Antibody variants against a DUF3024 domain-containing protein

The target was a DUF3024 domain-containing protein from Desulfuromonadia.

Target sequence: MELSEFEVKRIEKLFGDFCDKRVPGHWRDKIRVEFRVRGDSVELFESRPLHNDPDSWISTRIARFKKSARNGLWNLYCAGRDAQWQRYAASTPQRDIEALLRIVEQDTIGAFWG

Starting antibody Fv, numbered sequentially along each chain: VH: QVQLQESGPGLVKPSETLSLTCTVSGGSISRGNRLWGWIRQPPGKGLEWIGSILGLVNIYYNPSLKSRVTISVDTSKNQFSLKMNSMTAADTAVYYCARLHDALFLLLVPNFKGLKNYWGQGTLVTVSS VL: QSALTQPPSVSGAPGQRVAISCTGSSAISSTDFIAHWYQQLPRTAPKLLIYGSSYRPSGVPDRFSGSQSGTSASLVITGLQPEDEADYFCQSFDFSSYRSVFGTGTKVTVL

Structure prediction before any mutation:
Amino acid sequence: MELSEFEVKRIEKLFGDFCDKRVPGHWRDKIRVEFRVRGDSVELFESRPLHNDPDSWISTRIARFKKSARNGLWNLYCAGRDAQWQRYAASTPQRDIEALLRIVEQDTIGAFWG
Amino acid sequence: QVQLQESGPGLVKPSETLSLTCTVSGGSISRGNRLWGWIRQPPGKGLEWIGSILGLVNIYYNPSLKSRVTISVDTSKNQFSLKMNSMTAADTAVYYCARLHDALFLLLVPNFKGLKNYWGQGTLVTVSS
Amino acid sequence: QSALTQPPSVSGAPGQRVAISCTGSSAISSTDFIAHWYQQLPRTAPKLLIYGSSYRPSGVPDRFSGSQSGTSASLVITGLQPEDEADYFCQSFDFSSYRSVFGTGTKVTVL
């Protein structure tokens, strides 16, 4: 089930502001935090340039937020082994995606940024 | 829980090449933009950063050592390695592998308390003439 | 070469306060300076003591604290204990060249 146009606009504002505030402007050539909206999901990435080809960037998975078609609740995933997403068991499904984004921001056990 | 362990020879002849391997257990070196490094400490002296690998592809070296150091990774074995050519007596030191921190995530999560330091126990490498 | 300068030694009696400075060169931007502190007991690997200039990992006593201003950081030990006798290193990260930089080290002696 894809997100509504209203949901997408809210997510773009929320995650755009989050990503813009994470990295000081003078570091933009060294590291970025980015997001993508993909169907029923929002994905966060940390990106860094290749040392030997700085016009090429490598992205690393930080978090995935997936809305369930069954109950409309958002679920949080962290990066797992072998570039897979893994359900973040320390969180519960949330009606508001922003509650999960605060969990990622706090990262109390180091599952996202640590 | 992530643990690191150095392995390799404890004795190297002058002019030969040191090869050390760091084995990571309890976590994956394939995960993300993690900074994995080699550090050495001559007996009774301070810590000297040798080099690091970031995100499995970006490798950075101490400029004073760069001409004779190579760092590599083997994701299938969950290991990263150090090669140092042309060893001399001045290279006698305890060699550590570690997960180092660029602290960039602390701009995002300033009250983050889940960060732990992961250093190996160290391995003494003696360069004997 | 490393540009983080520490005093070679400091000392104090049990229960006293000691402070260790860590000063970066002017080449490191003050807005990007973040210091980590390691404790190294004799014949052991360094142990993370303070990260992000002021945060304590789980298991580190609250008598250890850190702060920073500009390109200078400070580690403070209050209520000095005999087991605090060790070498202390600061470490920072030069984001312009992606280098880890260690301080010169400070030996703390408990009298």
């Amino acid at each position: 089930m894809e997100l509504s146009e209203f949901e997408v606009k809210r997510i773009e504002k929320l995650f755009g502001d989050f990503c813009d505030k994470r990295v000081p402007g003078h570091w933009r050539d060294k590291i970025r935090v980015e997001f993508r909206v993909r169907g029923d999901s929002v994905e966060l990435f940390e990106s860094r340039p290749l040392h030997n080809d700085p016009d090429s960037w490598i992205s690393t998975r930080i978090a995935r937020f997936k809305k369930s078609a069954r109950n409309g609740l958002w679920n949080l995933y962290c990066a797992g082994r072998d570039a897979q997403w893994q359900r973040y068991a320390a969180s519960t499904p949330q009606r508001d995606i922003e509650a999960l984004l605060r969990i990622v921001e706090q990262d109390t056990i180091g599952a996202f940024w640590g | 829980q992530v643990q690191l362990q150095e392995s390799g020879p404890g004795l190297v002849k002058p002019s030969e090449t040191l090869s050390l391997t760091c084995t990571v257990s309890g976590g994956s070196i394939s995960r993300g933009n993690r900074l994995w490094g080699w550090i050495r400490q001559p007996p009774g002296k301070g810590l000297e950063w040798i080099g690091s690998i970031l995100g499995l592809v970006n490798i950075y070296y101490n400029p004073s050592l760069k001409s004779r150091v190579t760092i590599s990774v083997d994701t299938s074995k969950n290991q990263f390695s150090l090669k140092m050519n042309s060893m001399t007596a001045a290279d006698t030191a305890v060699y550590y592998c570690a997960r180092l921190h660029d602290a960039l995530f602390l701009l995002l999560v300033p009250n983050f308390k889940g960060l732990k330091n992961y250093w190996g126990q160290g391995t003494l490498v003696t360069v004997s003439s | 070469q490393s540009a983080l300068t520490q005093p070679p030694s400091v000392s104090g009696a049990p229960g006293q306060r000691v402070a260790i400075s860590c000063t970066g060169s002017s080449a490191i931007s003050s807005t990007d300076f973040i210091a980590h502190w390691y404790q190294q007991l004799p014949r052991t690997a360094p142990k993370l003591l303070i990260y992000g200039s002021s945060y304590r990992p789980s298991g580190v006593p609250d008598r250890f604290s850190g702060s920073q201003s500009g390109t200078s950081a400070s580690l403070v030990i209050t209520g000095l204990q005999p087991e605090d006798e060790a070498d202390y290193f600061c470490q920072s990260f030069d984001f312009s060249s992606y280098r880890s930089v260690f301080g010169t080290g400070t030996k703390v002696t408990v009298l």

All structures and binding effects described here came from computed models of the complex, and none was measured.

The first mutant, light-chain D32G, left predicted binding about the same. The aspartate in CDR-L1 had rested against target W27, whereas glycine, with no side chain, made no lasting contact. That packing apparently contributed little, and the starting design remained the parent sequence.

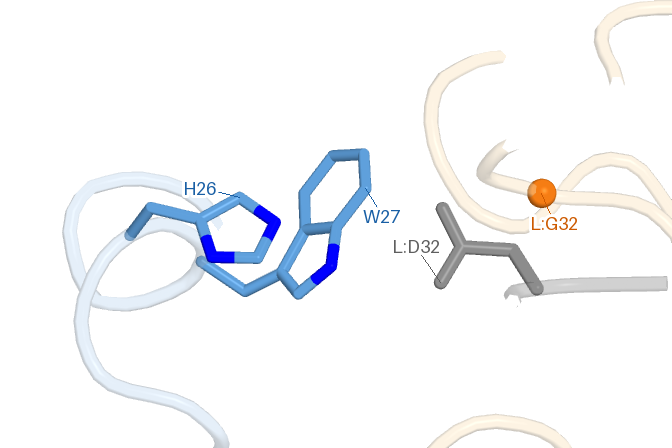
Light-chain D32G near target H26 and W27, with the old side chain in gray, the new one in orange and target residues in blue. Each close-up shows one of several predicted models, with close polar atoms joined by dashes; the discussion ignores those that don't recur across predictions.

Heavy-chain R34N also made no clear difference to predicted affinity. In CDR-H1, the arginine had lain against target W113 and G114 and hydrogen-bonded to the backbone of G114, the target's final residue. The shorter asparagine only grazed G114, which suggested that the long reach of arginine was dispensable in this setting. The change was not kept.

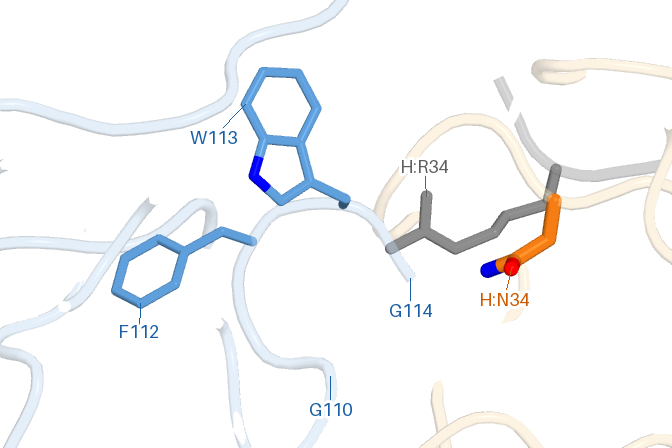
Heavy-chain R34N with target G110, F112, W113 and G114.

With heavy-chain G114L, in CDR-H3, predicted binding was essentially unchanged. Leucine settled against target T108 and I109, which the glycine had hardly reached, but nearby heavy-chain F112 lost its contacts with target D107, G110 and G114. One patch of packing seemed to have been traded for another, and the parent sequence stayed as it was.

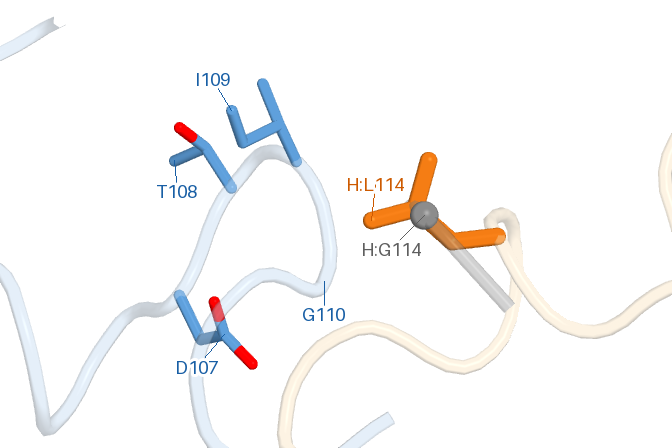
Heavy-chain G114L with target D107, T108, I109 and G110.

Light-chain D32E was expected to enhance affinity. Glutamate preserved the contact with target W27 and also reached target K30, forming a salt bridge. Aspartate carries the same charge but is one methylene shorter, so the gain probably came from delivering that charge to the lysine. This would also explain why replacing the aspartate with glycine had cost nothing evident. The mutant became the parent sequence.

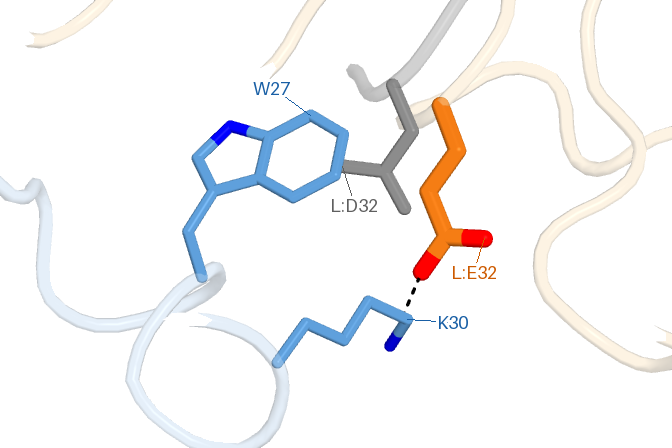
Light-chain D32E with target W27 and K30, the old binder superimposed on the new pose.

Predicted binding was weaker with heavy-chain L54P. The CDR-H2 leucine had leaned on target R48, while proline held no steady contact. Heavy-chain N58 also lost its hydrogen bonds to the backbone of target P49 and H51, along with its packing against L50. Proline restricts backbone geometry and may have disturbed the surrounding loop. The change was discarded.

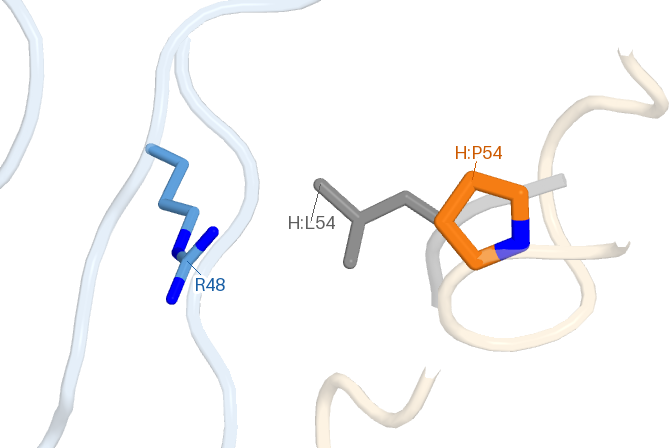
Heavy-chain L54P beside target R48.

Heavy-chain L54Y gave stronger predicted binding. Where leucine had met only target R48, tyrosine lay against E46, R48, I58 and T60 and hydrogen-bonded to E46 and T60. A broad ring tipped with a hydroxyl plausibly suited these strands, which mix polar and nonpolar side chains. The pose shifted as well, bringing hydrogen bonds from heavy-chain S30 to the backbone of target D82 and from the backbone of heavy-chain V57 to target H51, so the benefit may not have been wholly local. L54Y joined the parent sequence.

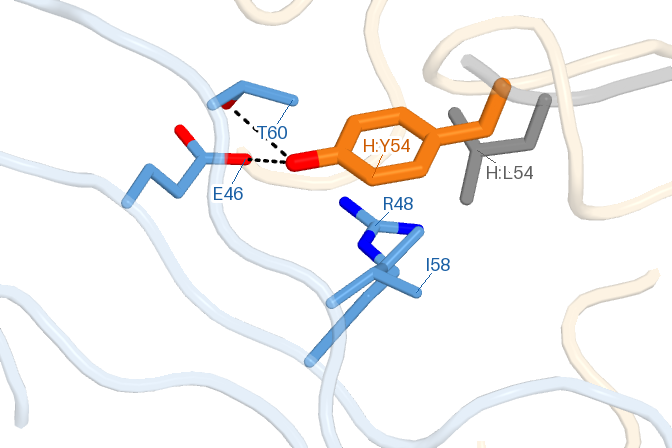
Heavy-chain L54Y with target E46, R48, I58 and T60.

The CDR-H2 double mutant heavy-chain N58V+I59H was expected to reduce affinity. The asparagine had hydrogen-bonded to the backbone of target P49 and H51 and touched L50, H51 and I58. Valine, whose side chain cannot form hydrogen bonds, retained only the contact with target I58. Heavy-chain position 59 merely brushed target H51 before and after. Loss of the amide was therefore the likelier cause, although the changes were not tested separately. Neither was kept.

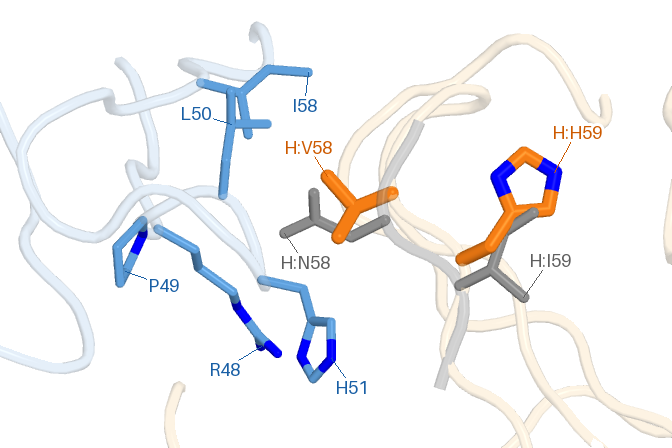
Heavy-chain N58V+I59H with target R48, P49, L50, H51 and I58.

Light-chain T31E had little effect on predicted binding. The CDR-L1 threonine had been at the very edge of contact with target W27, and glutamate only skimmed H26 and W27. Unlike the glutamate next to it, this one found no salt-bridge partner. The parent sequence was retained.

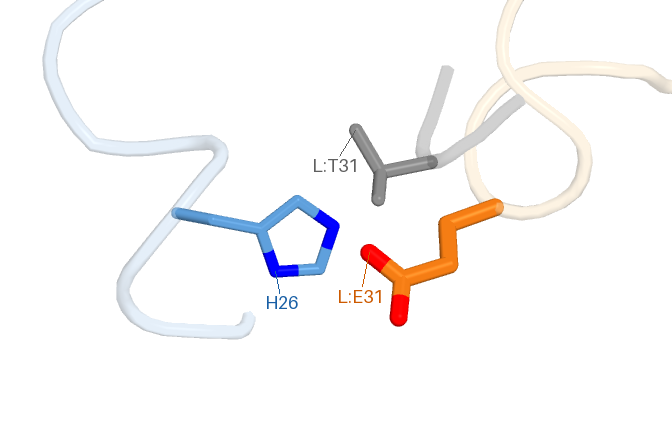
Light-chain T31E beside target H26.

For heavy-chain N33D+Y54R, predicted binding was much weaker. The CDR-H1 asparagine had hydrogen-bonded to target E46, whereas aspartate only rested on T60. Arginine at heavy-chain position 54 gave up the tyrosine's hydrogen bonds and put a positive charge close to target R48. Both changes may have mismatched the local charges, with an acid where E46 had been the partner and a base beside R48. Their separate costs were unknown, and both were dropped.

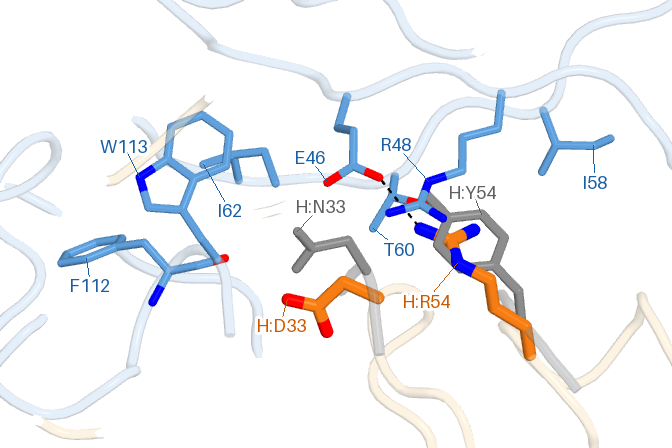
Heavy-chain N33D+Y54R with target E46, R48, I58, T60 and I62.

Heavy-chain R34Y + light-chain Y98E was expected to reduce affinity greatly. The new heavy-chain tyrosine lay against target G114 but lacked the hydrogen bond that arginine had by then formed with the backbone of G110. In CDR-L3, the original tyrosine had packed against target K30 and bonded to its backbone, while glutamate did neither and scarcely reached H51. Heavy-chain R99 also lost its bond to the backbone of target G114. With losses on both chains, neither change could be singled out, and the mutant was set aside.

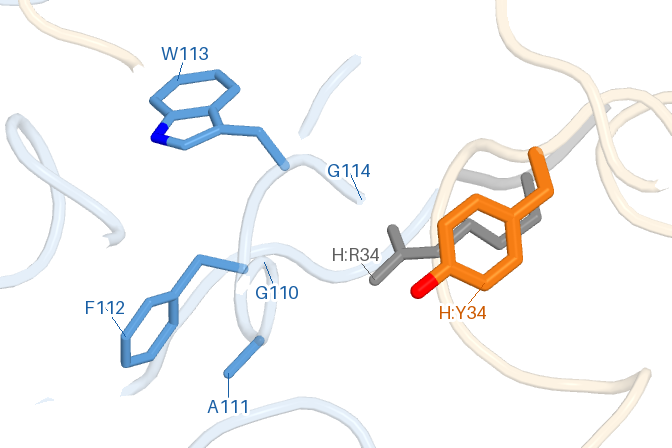
Heavy-chain R34Y with target G110, A111, F112, W113 and G114.

Heavy-chain R34Y+K113G gave weaker predicted binding. Tyrosine again exchanged the bond to target G110 for packing against G114. The CDR-H3 lysine had held no steady contact, and glycine made only a glancing one with target T108. Since asparagine had been tolerated at heavy-chain position 34 in an earlier parent, a poorly fitting ring seemed more plausible than a strict need for arginine. However, R34Y was never tested alone, and glycine could have loosened CDR-H3. Neither change was carried forward.

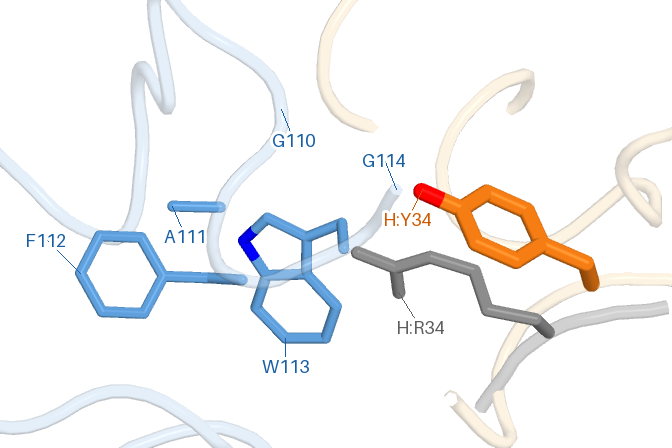
Heavy-chain R34Y beside the target segment from G110 to G114.

Predicted binding was stronger for heavy-chain N33R + light-chain F93W. Arginine replaced the asparagine's hydrogen bond to target E46 with a salt bridge, lay along T60 and W113, and bonded to the W113 backbone. The pose shifted, and heavy-chain Y54 gained a hydrogen bond to target R48 while losing the one to T60. A positive charge facing E46 offered a natural explanation, consistent with the earlier result involving aspartate. Light-chain position 93 had no lasting target contact with either side chain, though an indirect effect remained possible. Both changes entered the parent sequence.

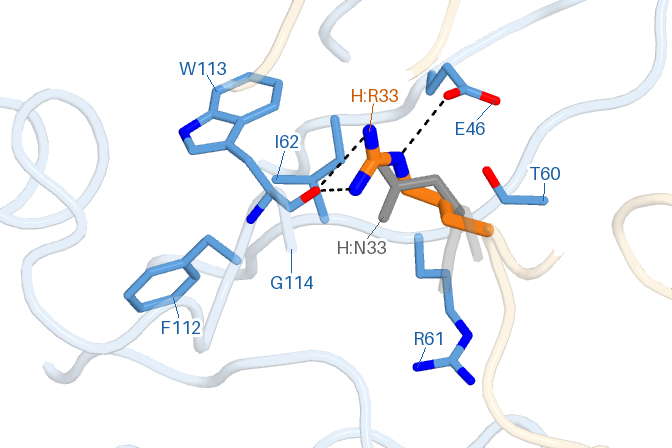
Heavy-chain N33R with target E46, T60, I62 and W113.

Heavy-chain S28A, in CDR-H1, was expected to reduce affinity. Serine had only grazed target R81, whereas alanine packed against it, and heavy-chain R31 gained a contact with target A79. These contacts did not explain the outcome. The serine stayed.

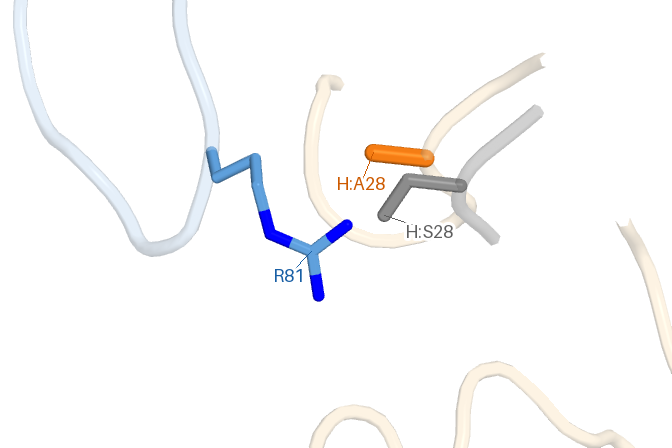
Heavy-chain S28A beside target R81.

Heavy-chain G55N+P110K was expected to enhance affinity. In CDR-H2, where glycine had offered no steady contact, asparagine touched and hydrogen-bonded to target T60. In CDR-H3, lysine lay against target R22, which proline had hardly reached. Because lysine and arginine are both positive, any benefit there presumably came from packing or altered loop geometry. Some contacts elsewhere were lost, including the packing of heavy-chain Y54 against target E46. Neither change could be credited alone, and both were added to the parent sequence.

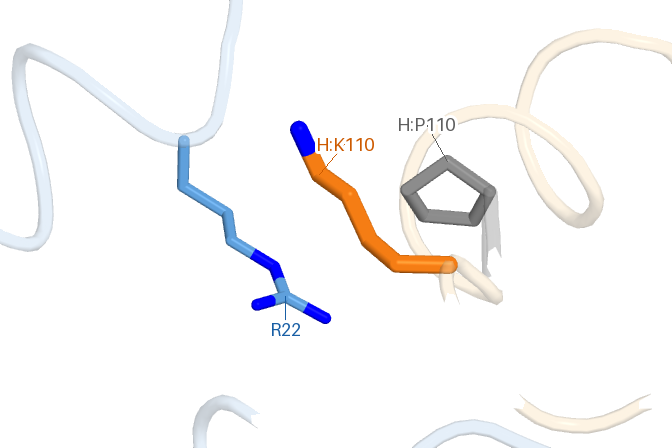
Heavy-chain P110K beside target R22.

With heavy-chain L108F, predicted binding was far weaker. The CDR-H3 leucine had nestled among target I31, V33, E46 and W113 while its backbone hydrogen-bonded to R22. Phenylalanine contacted only R22 and W113 and lost that bond. The site seemed to select for shape as well as hydrophobicity, accommodating a branched aliphatic side chain better than a larger, rigid ring. The change was rejected.

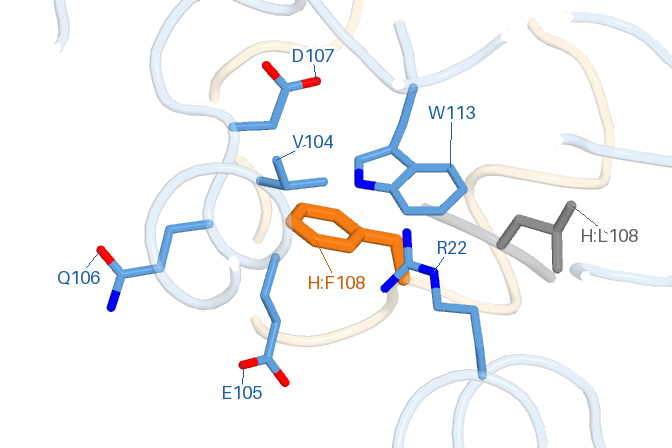
Heavy-chain L108F with target R22, V104 to D107, and W113, the old binder superimposed on the new pose.

The best design overall thus carried heavy-chain N33R+L54Y+G55N+P110K and light-chain D32E+F93W. Its predicted binding was much stronger than that of the starting antibody, and its interface was modelled with confidence.

Final sequence: VH: QVQLQESGPGLVKPSETLSLTCTVSGGSISRGRRLWGWIRQPPGKGLEWIGSIYNLVNIYYNPSLKSRVTISVDTSKNQFSLKMNSMTAADTAVYYCARLHDALFLLLVKNFKGLKNYWGQGTLVTVSS VL: QSALTQPPSVSGAPGQRVAISCTGSSAISSTEFIAHWYQQLPRTAPKLLIYGSSYRPSGVPDRFSGSQSGTSASLVITGLQPEDEADYFCQSWDFSSYRSVFGTGTKVTVL

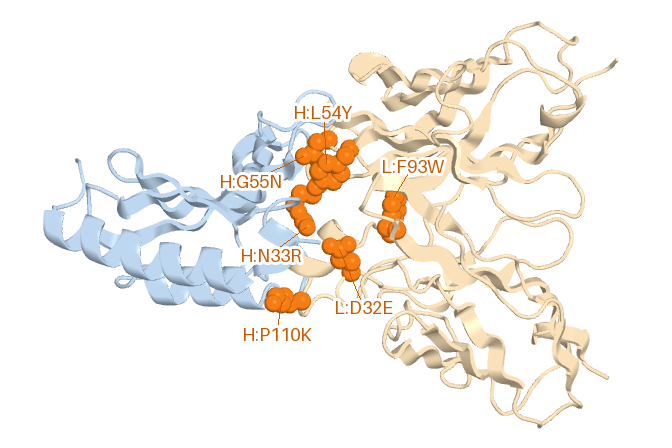
The whole final complex, with the target in pale blue, the binder in pale orange and side chains that differ from the start as orange spheres.

Taken together, the predictions favored a binder that matched the charges and hydrogen-bonding groups of the target strands bearing E46, R48 and T60. On the heavy chain, this meant arginine at 33 facing target E46, tyrosine at 54 bonding to E46 and R48, and asparagine at 55 reaching T60, alongside the unchanged salt bridge from heavy-chain D102 to target R48. They also favored an amide at heavy-chain 58 for the target backbone at P49 and H51, leucine at heavy-chain 108 for the site around target I31, V33 and W113, and an acid at light-chain 32 long enough to reach target K30. Support for heavy-chain R33, N55, N58 and K110 and light-chain W93 came only from paired changes.

The predictions argued against proline at heavy-chain 54, phenylalanine at heavy-chain 108 and alanine at heavy-chain 28. With less certainty about individual causes, they also disfavored like charges facing target E46 or R48, tyrosine at heavy-chain 34 and glutamate in place of light-chain Y98. Extra packing alone did not raise predicted affinity, and every mutant that did raise it added a hydrogen bond or salt bridge to the target.